# Mutating an antibody Fv against a Chloroflexia glutaredoxin family protein

The target is a glutaredoxin family protein from Chloroflexia bacterium.

Target sequence: MPNMQSKPILYTQADCAESAKVRSWLTDHGIDFTERDASADVEAAQTLAATGTFATPLLVTEKTKVLGFRPEALEVALQLSG

Starting Fv, with VH and VL each numbered sequentially: VH: QVQLVESGGGVVQPGRSLRLSCAASGFTFSDYSMHWVRQAPGKGLEWVAIIAYDGSKKYYADSVKGRFTISRDNSKNTLHLQMNSLRAEDTAIYYCARQGYDEELGEVLAAMDVWGQGTTVTVSS VL: QSVLTQPPSVSEAPRQRVTISCSGSSSNIGRNDVNWYQQFPGKAPKLLIYYDDERASGVSDRFSGSKSGTSASLAISGLQSEDEAYYYCAAWDFSLDGGVFGGGTKLTVL

Co-folded model of the target and the binder:
Amino acid sequence: MPNMQSKPILYTQADCAESAKVRSWLTDHGIDFTERDASADVEAAQTLAATGTFATPLLVTEKTKVLGFRPEALEVALQLSG
Amino acid sequence: QVQLVESGGGVVQPGRSLRLSCAASGFTFSDYSMHWVRQAPGKGLEWVAIIAYDGSKKYYADSVKGRFTISRDNSKNTLHLQMNSLRAEDTAIYYCARQGYDEELGEVLAAMDVWGQGTTVTVSS
Amino acid sequence: QSVLTQPPSVSEAPRQRVTISCSGSSSNIGRNDVNWYQQFPGKAPKLLIYYDDERASGVSDRFSGSKSGTSASLAISGLQSEDEAYYYCAAWDFSLDGGVFGGGTKLTVL
């Protein structure tokens, strides 16, 4: 049976300085996540293209897609407030 | 208010070139990816091209690849479409459209949330 | 023809409900978000629905979207004469590396 929640997916690219900021932030907050490198993974690159932004870091949850290092937006997307 | 205004349309013969422009105002243009979408007389919408917010990536419909070039000047808040080797099939209203982003939710919409009114290109002998 | 398939027209009586279908494939709707646009004759398109089922700002809750597999639907309840327009579905297609639209559906309120 699938879990009622999916792990967030962090899409990154080679040479993306902000990806490291989001990765560290997620780790510091104890978030279990999957990382996909769009520079090496065709399906990940297709996902970035489909958003129309072509930019990383992109954090994808079942309900939203958050672009960039935006701690307040990441907290809302991951339901961490409270 | 957010506004997109296209210009540069006209009547040209097959094989000639046109350059379309789209002037953006009311938002931080350099934060948004941009599209061109066209609509032939009496027909549906056809996606033409997208350019990333910083100009680093571009994608084109197969029907225009090698003939059209999308570009942007973030210092002047303008989007462009250089159309070379024009064909009768390129006759259409050309719209510029903004890739949407919801700042309140931190969310990429993956959709075109603001459209211009279009500029008409007619390619005929 | 268009990559996404829509009926050319649909019609329904005022205050009733209509659905507009959009059929695609695993390279577009099956993997990517579906968007819906409304277009009145002589006007630019307007975003109605994104992320399959999210209403754009200012769009009436009479409009709703859904997706199942490689197909999507736009539903309009409480039909009004002001809803007469063309409706287009759209998605990214990873085989074409580009956006694709349906052929459009003319809605008539009888």
């Amino acid at each position: 049976m699938p879990n009622m929640q999916s792990k967030p997916i962090l899409y990154t690219q080679a040479d993306c300085a902000e990806s490291a900021k989001v990765r560290s932030w997620l780790t510091d907050h104890g978030i279990d996540f999957t990382e996909r490198d769009a520079s090496a993974d065709v399906e990940a690159a297709q996902t970035l293209a489909a958003t129309g932004t072509f930019a990383t870091p992109l954090l994808v949850t079942e309900k939203t897609k958050v672009l960039g290092f935006r701690p307040e937006a990441l907290e809302v997307a991951l339901q961490l407030s409270g | 208010q957010v506004q997109l205004v296209e210009s540069g349309g006209g009547v040209v013969q097959p094989g000639r070139s046109l350059r379309l422009s789209c002037a953006a105002s009311g938002f931080t243009f350099s934060d948004y990816s941009m599209h061109w979408v066209r609509q032939a007389p009496g027909k549906g919408l056809e996606w033409v091209a997208i350019i990333a917010y910083d100009g680093s990536k571009k994608y084109y419909a197969d029907s225009v690849k090698g003939r059209f070039t999308i570009s942007r000047d973030n210092s002047k808040n303008t989007l462009h479409l250089q159309m070379n080797s024009l064909r009768a099939e390129d006759t259409a209203i050309y719209y510029c459209a903004r890739q949407g982003y919801d700042e309140e939710l931190g969310e990429v919409l993956a959709a075109m949330d603001v459209w211009g009114q279009g500029t008409t290109v007619t390619v005929s002998s | 023809q268009s990559v996404l398939t829509q009926p050319p027209s649909v019609s329904e009586a005022p205050r009733q409900r209509v659905t507009i279908s959009c059929s695609g494939s695993s390279s577009n709707i099956g993997r990517n978000d579906v968007n819906w646009y409304q277009q009145f004759p002589g006007k630019a398109p307007k975003l109605l629905i994104y992320y399959d089922d999210e209403r754009a700002s200012g769009v009436s809750d009479r409009f709703s979207g859904s997706k199942s597999g490689t197909s999507a639907s736009l539903a309009i309840s409480g039909l009004q004469s002001e809803d007469e327009a063309y409706y287009y579905c759209a998605a990214w297609d990873f085989s074409l590396d580009g956006g694709v639209f349906g052929g459009g559906t003319k809605l008539t309120v009888l």

All structures and binding changes here are computational predictions, not measurements.

## Step 1

Q: With the starting Fv as the reference, what does VL R31Y do in CDR-L1?

A: It is expected to reduce affinity sharply. VL R31 forms a salt bridge with E43 on a target helix, which neutral tyrosine cannot replace. The model cannot place the variant reliably, so its contacts are unknown, but losing the charge pair is a plausible cause.

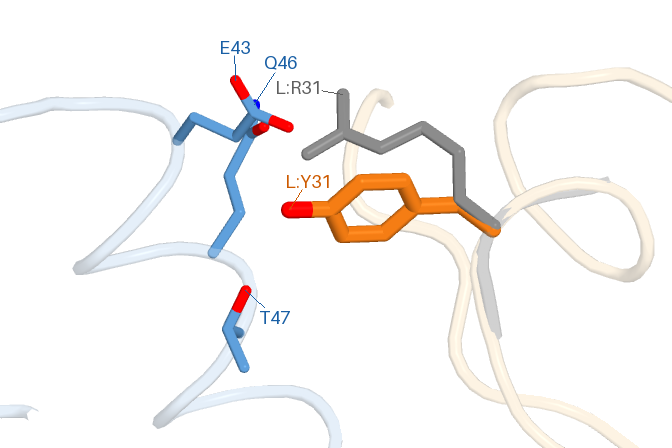
VL R31Y overlaid on the reference pose near target E43, Q46 and T47, with the old side chain gray, the new one orange and target residues blue. Each close-up shows one of several predicted models, with close polar atoms joined by dashes; only those that persist from model to model count as bonds in the text.

## Step 2

Q: How does VH E107L, in CDR-H3, fare?

A: The modelled interaction gets weaker. The glutamate hydrogen-bonds to target T64 and rests against it, whereas leucine only grazes T64, K65 and V66. Elsewhere, VH S33 gains contact with target F54, but VL R31 loses its salt bridge. A hydrophobic side chain seems a poor match for this polar spot.

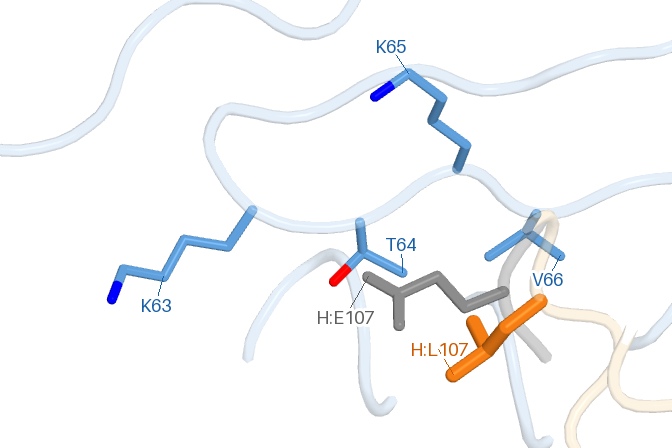
VH E107L beside target K63, T64, K65 and V66.

## Step 3

Q: What follows from VL F94Q in CDR-L3?

A: It comes out far behind in the prediction. The phenylalanine lies against target Q46, and with glutamine no dependable complex emerges. Although Q46 is polar, a broad ring may cover this helix surface better than a flexible amide does.

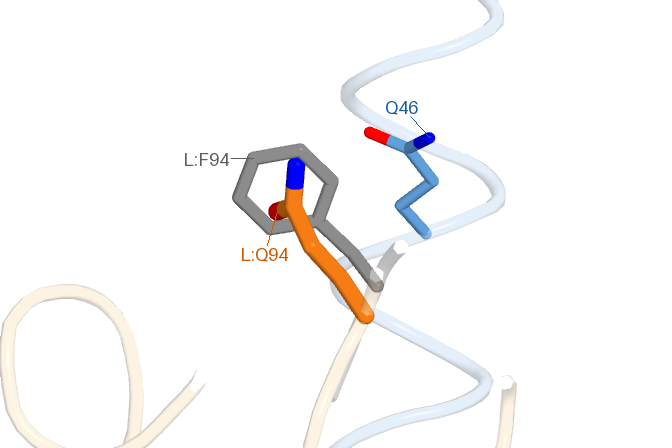
VL F94Q beside target Q46.

## Step 4

Q: What is the effect of VH Y59H + VL D33E, in CDR-H2 and CDR-L1?

A: The modelled interaction gets much weaker, and the binding geometry becomes uncertain. In the reference, VH Y59 leans on target A49 and F54, while VL D33 forms a salt bridge with target K65. Histidine offers a smaller ring, and glutamate holds the same charge farther out. Either could be responsible.

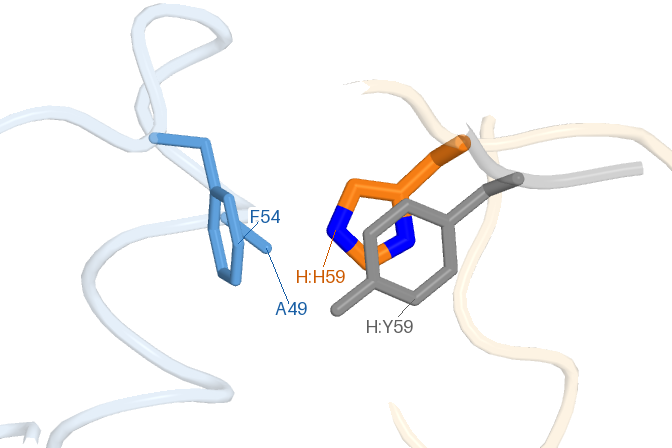
VH Y59H beside target A49 and F54.

## Step 5

Q: How does VH S33T, in CDR-H1, compare with the reference?

A: A large drop in affinity is predicted. The serine hydrogen-bonds to the backbone of G52 in a target loop. Threonine keeps the hydroxyl, so its extra methyl group may crowd the site, though the variant's placement is too uncertain to confirm this.

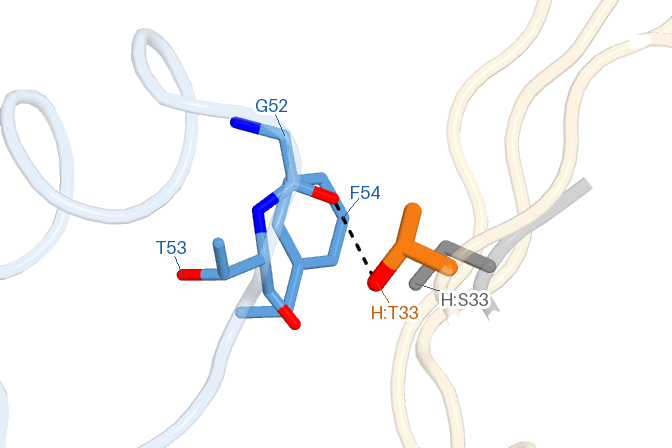
VH S33T beside target G52, T53 and F54.

## Step 6

Q: What happens with VH Y59K + VL Y51H, in CDR-H2 and CDR-L2?

A: The pair falls far behind in the prediction, with no trustworthy pose. Lysine puts a charge where VH Y59 meets nonpolar target A49 and F54, and histidine shrinks the VL Y51 ring that lies along target K65. Both VH Y59 replacements come with a second mutation, so neither isolates the tyrosine's role.

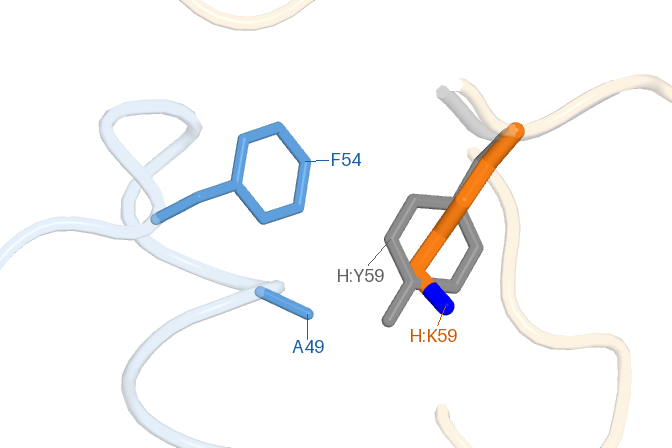
VH Y59K overlaid on the reference pose near target A49 and F54.

## Step 7

Q: What does VH L105I + VL R31Y do, in CDR-H3 and CDR-L1?

A: It is expected to reduce affinity greatly. VH L105 only brushes target A73, while VL R31 supplies the salt bridge to target E43. The model finds no convincing arrangement, just as with VL R31Y alone, so little can be learned about the isoleucine.

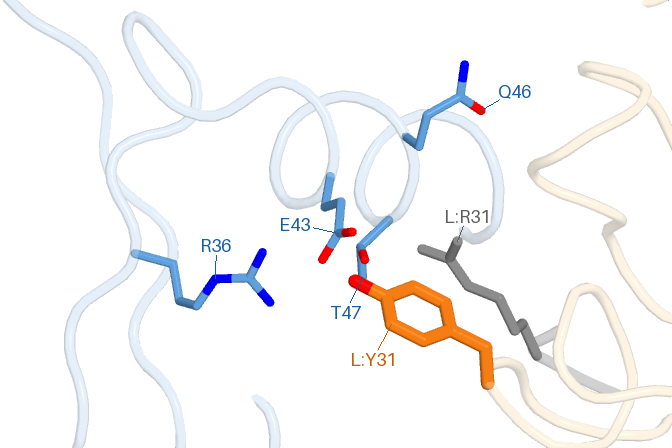
VL R31Y near target R36, E43, Q46 and T47.

## Step 8

Q: How does VH L105M + VL D52N fare, in CDR-H3 and CDR-L2?

A: The modelled interaction gets stronger, and this variant becomes the reference. Methionine, longer and more flexible than leucine, settles against target A73. VL position 52 makes no lasting target contact with either residue.

Elsewhere, the VH E104 backbone gains a hydrogen bond to target R70 and VL F94 extends onto target T47 and A50, while VH E107 loses its packing against T64. Methionine's reach is a tempting explanation, but removing the VL charge could also matter.

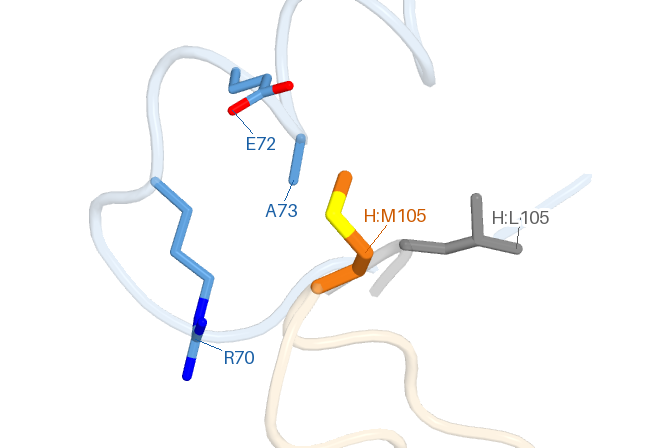
VH L105M near target R70, E72 and A73, with the earlier binder overlaid on the new pose.

## Step 9

Q: What comes of VH Y53V + VH E107T, in CDR-H2 and CDR-H3?

A: This pair is expected to reduce affinity. VH Y53 covers target F54 and A55, while valine keeps no consistent contact. Threonine gives up the VH E107 hydrogen bond to target T64 and only skims that region. Both replacements may be too short, though their effects cannot be separated.

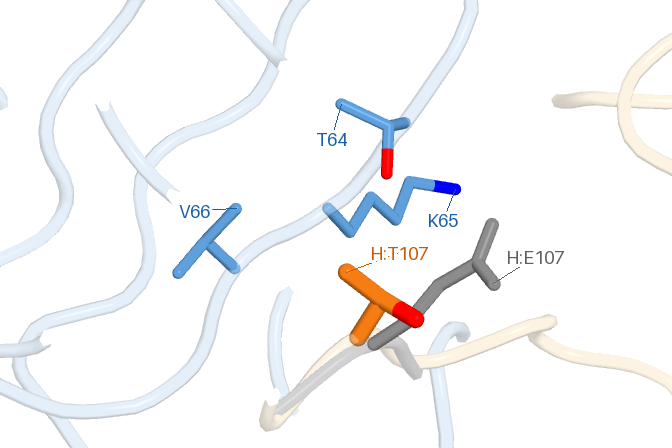
VH E107T beside target T64, K65 and V66.

## Step 10

Q: What does VH K57V do in CDR-H2?

A: It comes out behind in the prediction. Both lysine and valine sit against target F54. VH M105 gains contact with target V76 and VL R31 hydrogen-bonds to target Q46, while VL F94 loses touch with T47. These shifts do not clearly explain the decline.

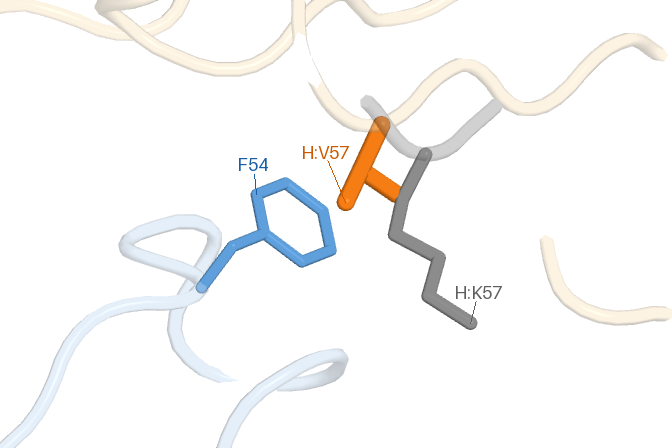
VH K57V beside target F54.

## Step 11

Q: What is the effect of VL G99R in CDR-L3?

A: It is expected to enhance affinity and is carried into the new reference. Glycine makes no regular contact with the target, whereas arginine reaches the backbone of target A50 and hydrogen-bonds to it. A long donor probably suits the carbonyl oxygen available near the end of this helix.

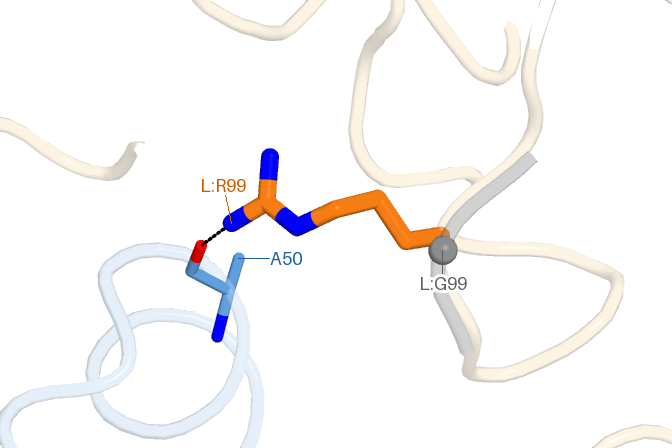
VL G99R beside target A50.

## Step 12

Q: How does VH Y53F, in CDR-H2, compare?

A: Predicted affinity is essentially unchanged, so the reference keeps tyrosine. Phenylalanine covers target F54 and A55 just as tyrosine does. The ring appears to do the work, with little help from the hydroxyl.

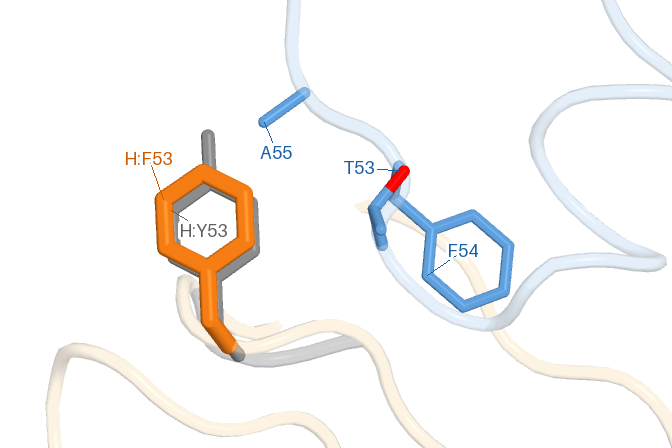
VH Y53F beside target T53, F54 and A55.

## Step 13

Q: What follows from VH I50R + VL D33Y, in CDR-H2 and CDR-L1?

A: The modelled interaction gets far weaker, and the variant cannot be positioned with confidence. Arginine brings bulk and charge to where VH I50 meets target F54. Tyrosine removes the acid that pairs VL D33 with target K65. Either change might disrupt the interface.

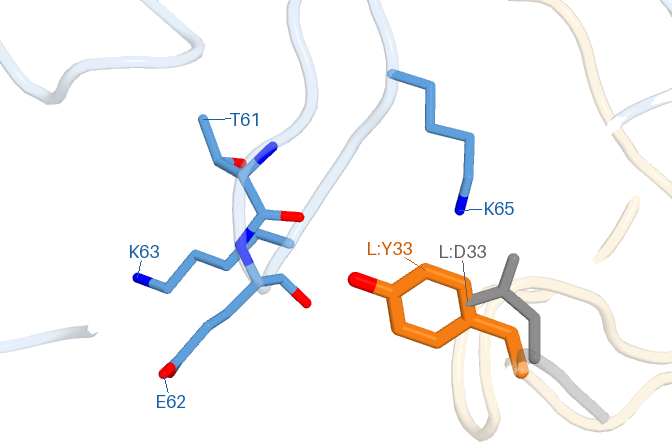
VL D33Y overlaid on the reference pose near target T61, E62, K63 and K65.

## Step 14

Q: What happens with VH E104Y in CDR-H3?

A: It comes out about level in the prediction and is not kept. The backbone hydrogen bond from this position to target R70 disappears, and tyrosine only brushes R70 and E72. VH M105 gains contact with target E72, which may offset the loss.

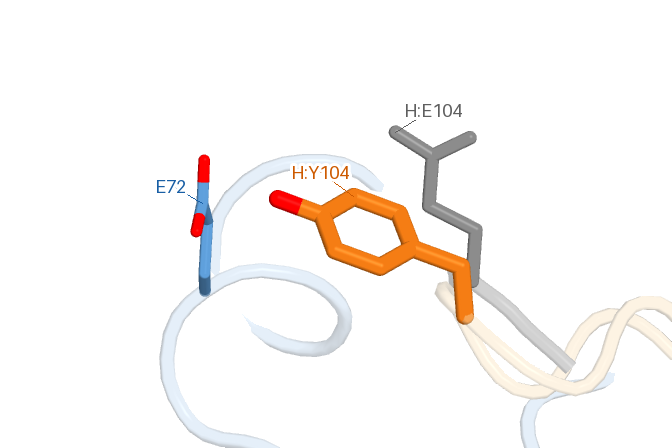
VH E104Y beside target E72.

## Step 15

Q: How does VH G106Y, in CDR-H3, fare?

A: The modelled interaction holds roughly steady, and the reference stays. Tyrosine preserves glycine's backbone-to-backbone hydrogen bond with target L67 and adds packing against R70 and A73. However, VH Y101, E103 and E104 lose their hydrogen bonds to R70, so gains and losses seem to cancel.

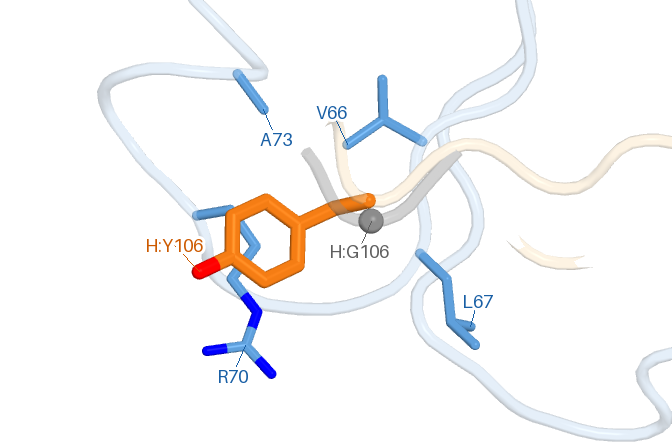
VH G106Y beside target V66, L67, R70 and A73.

## Step 16

Q: What does VH G106D do at the same position?

A: It is expected to reduce affinity substantially. Aspartate forms a salt bridge with target R70, but the backbone bond to L67 is gone. VH Y101 also leaves L67, and the VH E103 and E104 backbones release R70. Since VH G106Y gives up those R70 bonds at little net cost, losing hold of L67 is the likelier problem.

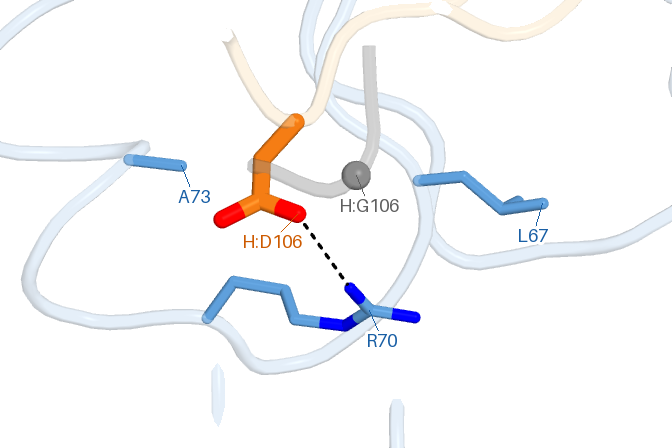
VH G106D beside target L67, R70 and A73.

## Step 17

Q: What comes of VH I50Y in CDR-H2?

A: It lands far behind in the prediction. Isoleucine fits against target F54, and with tyrosine the model settles on no credible complex. Both this ring and the arginine of step 13 are larger than isoleucine, which suggests that space is limited.

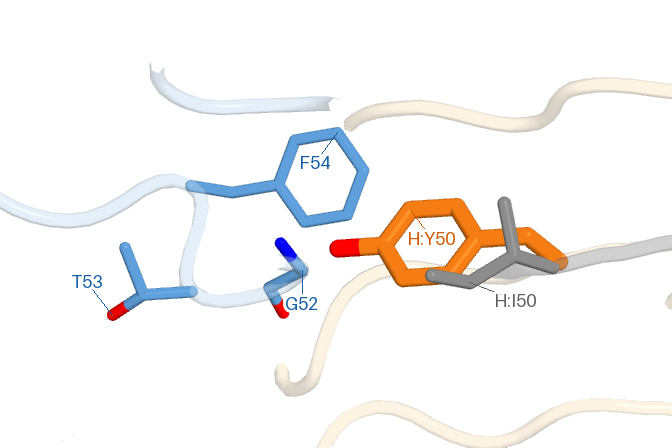
VH I50Y overlaid on the reference pose near target G52, T53 and F54.

## Step 18

Q: What is the effect of VH Q99N in CDR-H3?

A: The variant comes out ahead in the prediction and becomes the reference. Glutamine hydrogen-bonds to the backbone of target T51 and rests on G52. Asparagine keeps these contacts and also bonds to the G52 backbone, probably because its shorter side chain positions the amide better.

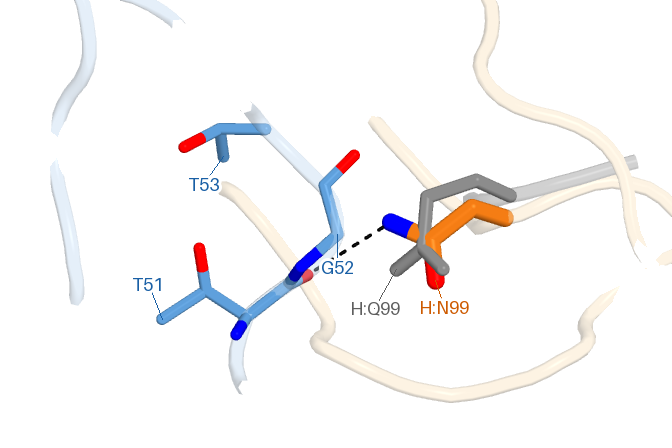
VH Q99N beside target T51, G52 and T53.

## What this target wants from a binder

The best design carries VH Q99N + VH L105M + VL D52N + VL G99R. Its interface is modelled with confidence, and its predicted binding is far stronger than that of the starting Fv.

Final sequences: VH: QVQLVESGGGVVQPGRSLRLSCAASGFTFSDYSMHWVRQAPGKGLEWVAIIAYDGSKKYYADSVKGRFTISRDNSKNTLHLQMNSLRAEDTAIYYCARNGYDEEMGEVLAAMDVWGQGTTVTVSS VL: QSVLTQPPSVSEAPRQRVTISCSGSSSNIGRNDVNWYQQFPGKAPKLLIYYNDERASGVSDRFSGSKSGTSASLAISGLQSEDEAYYYCAAWDFSLDGRVFGGGTKLTVL

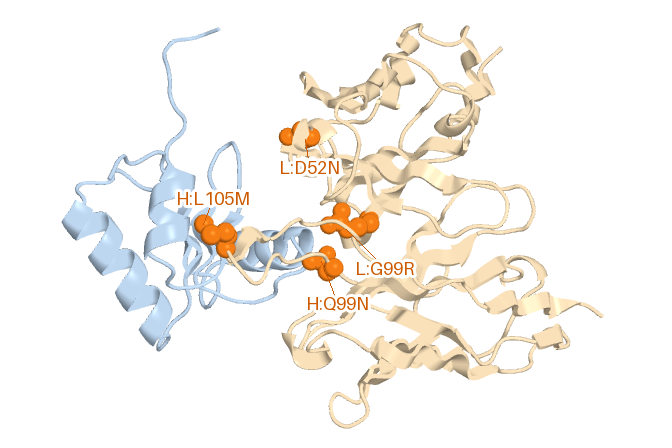
The final complex, with the target pale blue, the binder pale orange and side chains that differ from the start as orange spheres.

The predictions favor well-placed hydrogen-bonding groups along the target backbone from A50 to G52: arginine at VL 99, asparagine at VH 99 and serine at VH 33. Around target F54, they favor isoleucine at VH 50, an aromatic ring at VH 53 and lysine over valine at VH 57, with VH Y59 retained alongside. VL W92 and F94 provide aromatic cover for the adjacent helix.

Along the target strand, the preferred designs keep backbone bonds from VH G106 to L67 and from VH V108 to K65, with VH E107 bonding to nearby T64. They also keep the salt bridges from VL R31 to target E43 and from VL D33 to target K65, where VL Y51 also lies. VH M105 rests on target A73, although its benefit is seen only together with VL D52N.

The predictions argue against extra bulk at VH 33 or VH 50, giving up the charge of VL R31 or the ring of VL F94, and putting leucine at VH 107. They also disfavor gaining a salt bridge to target R70 at the expense of the contacts with L67.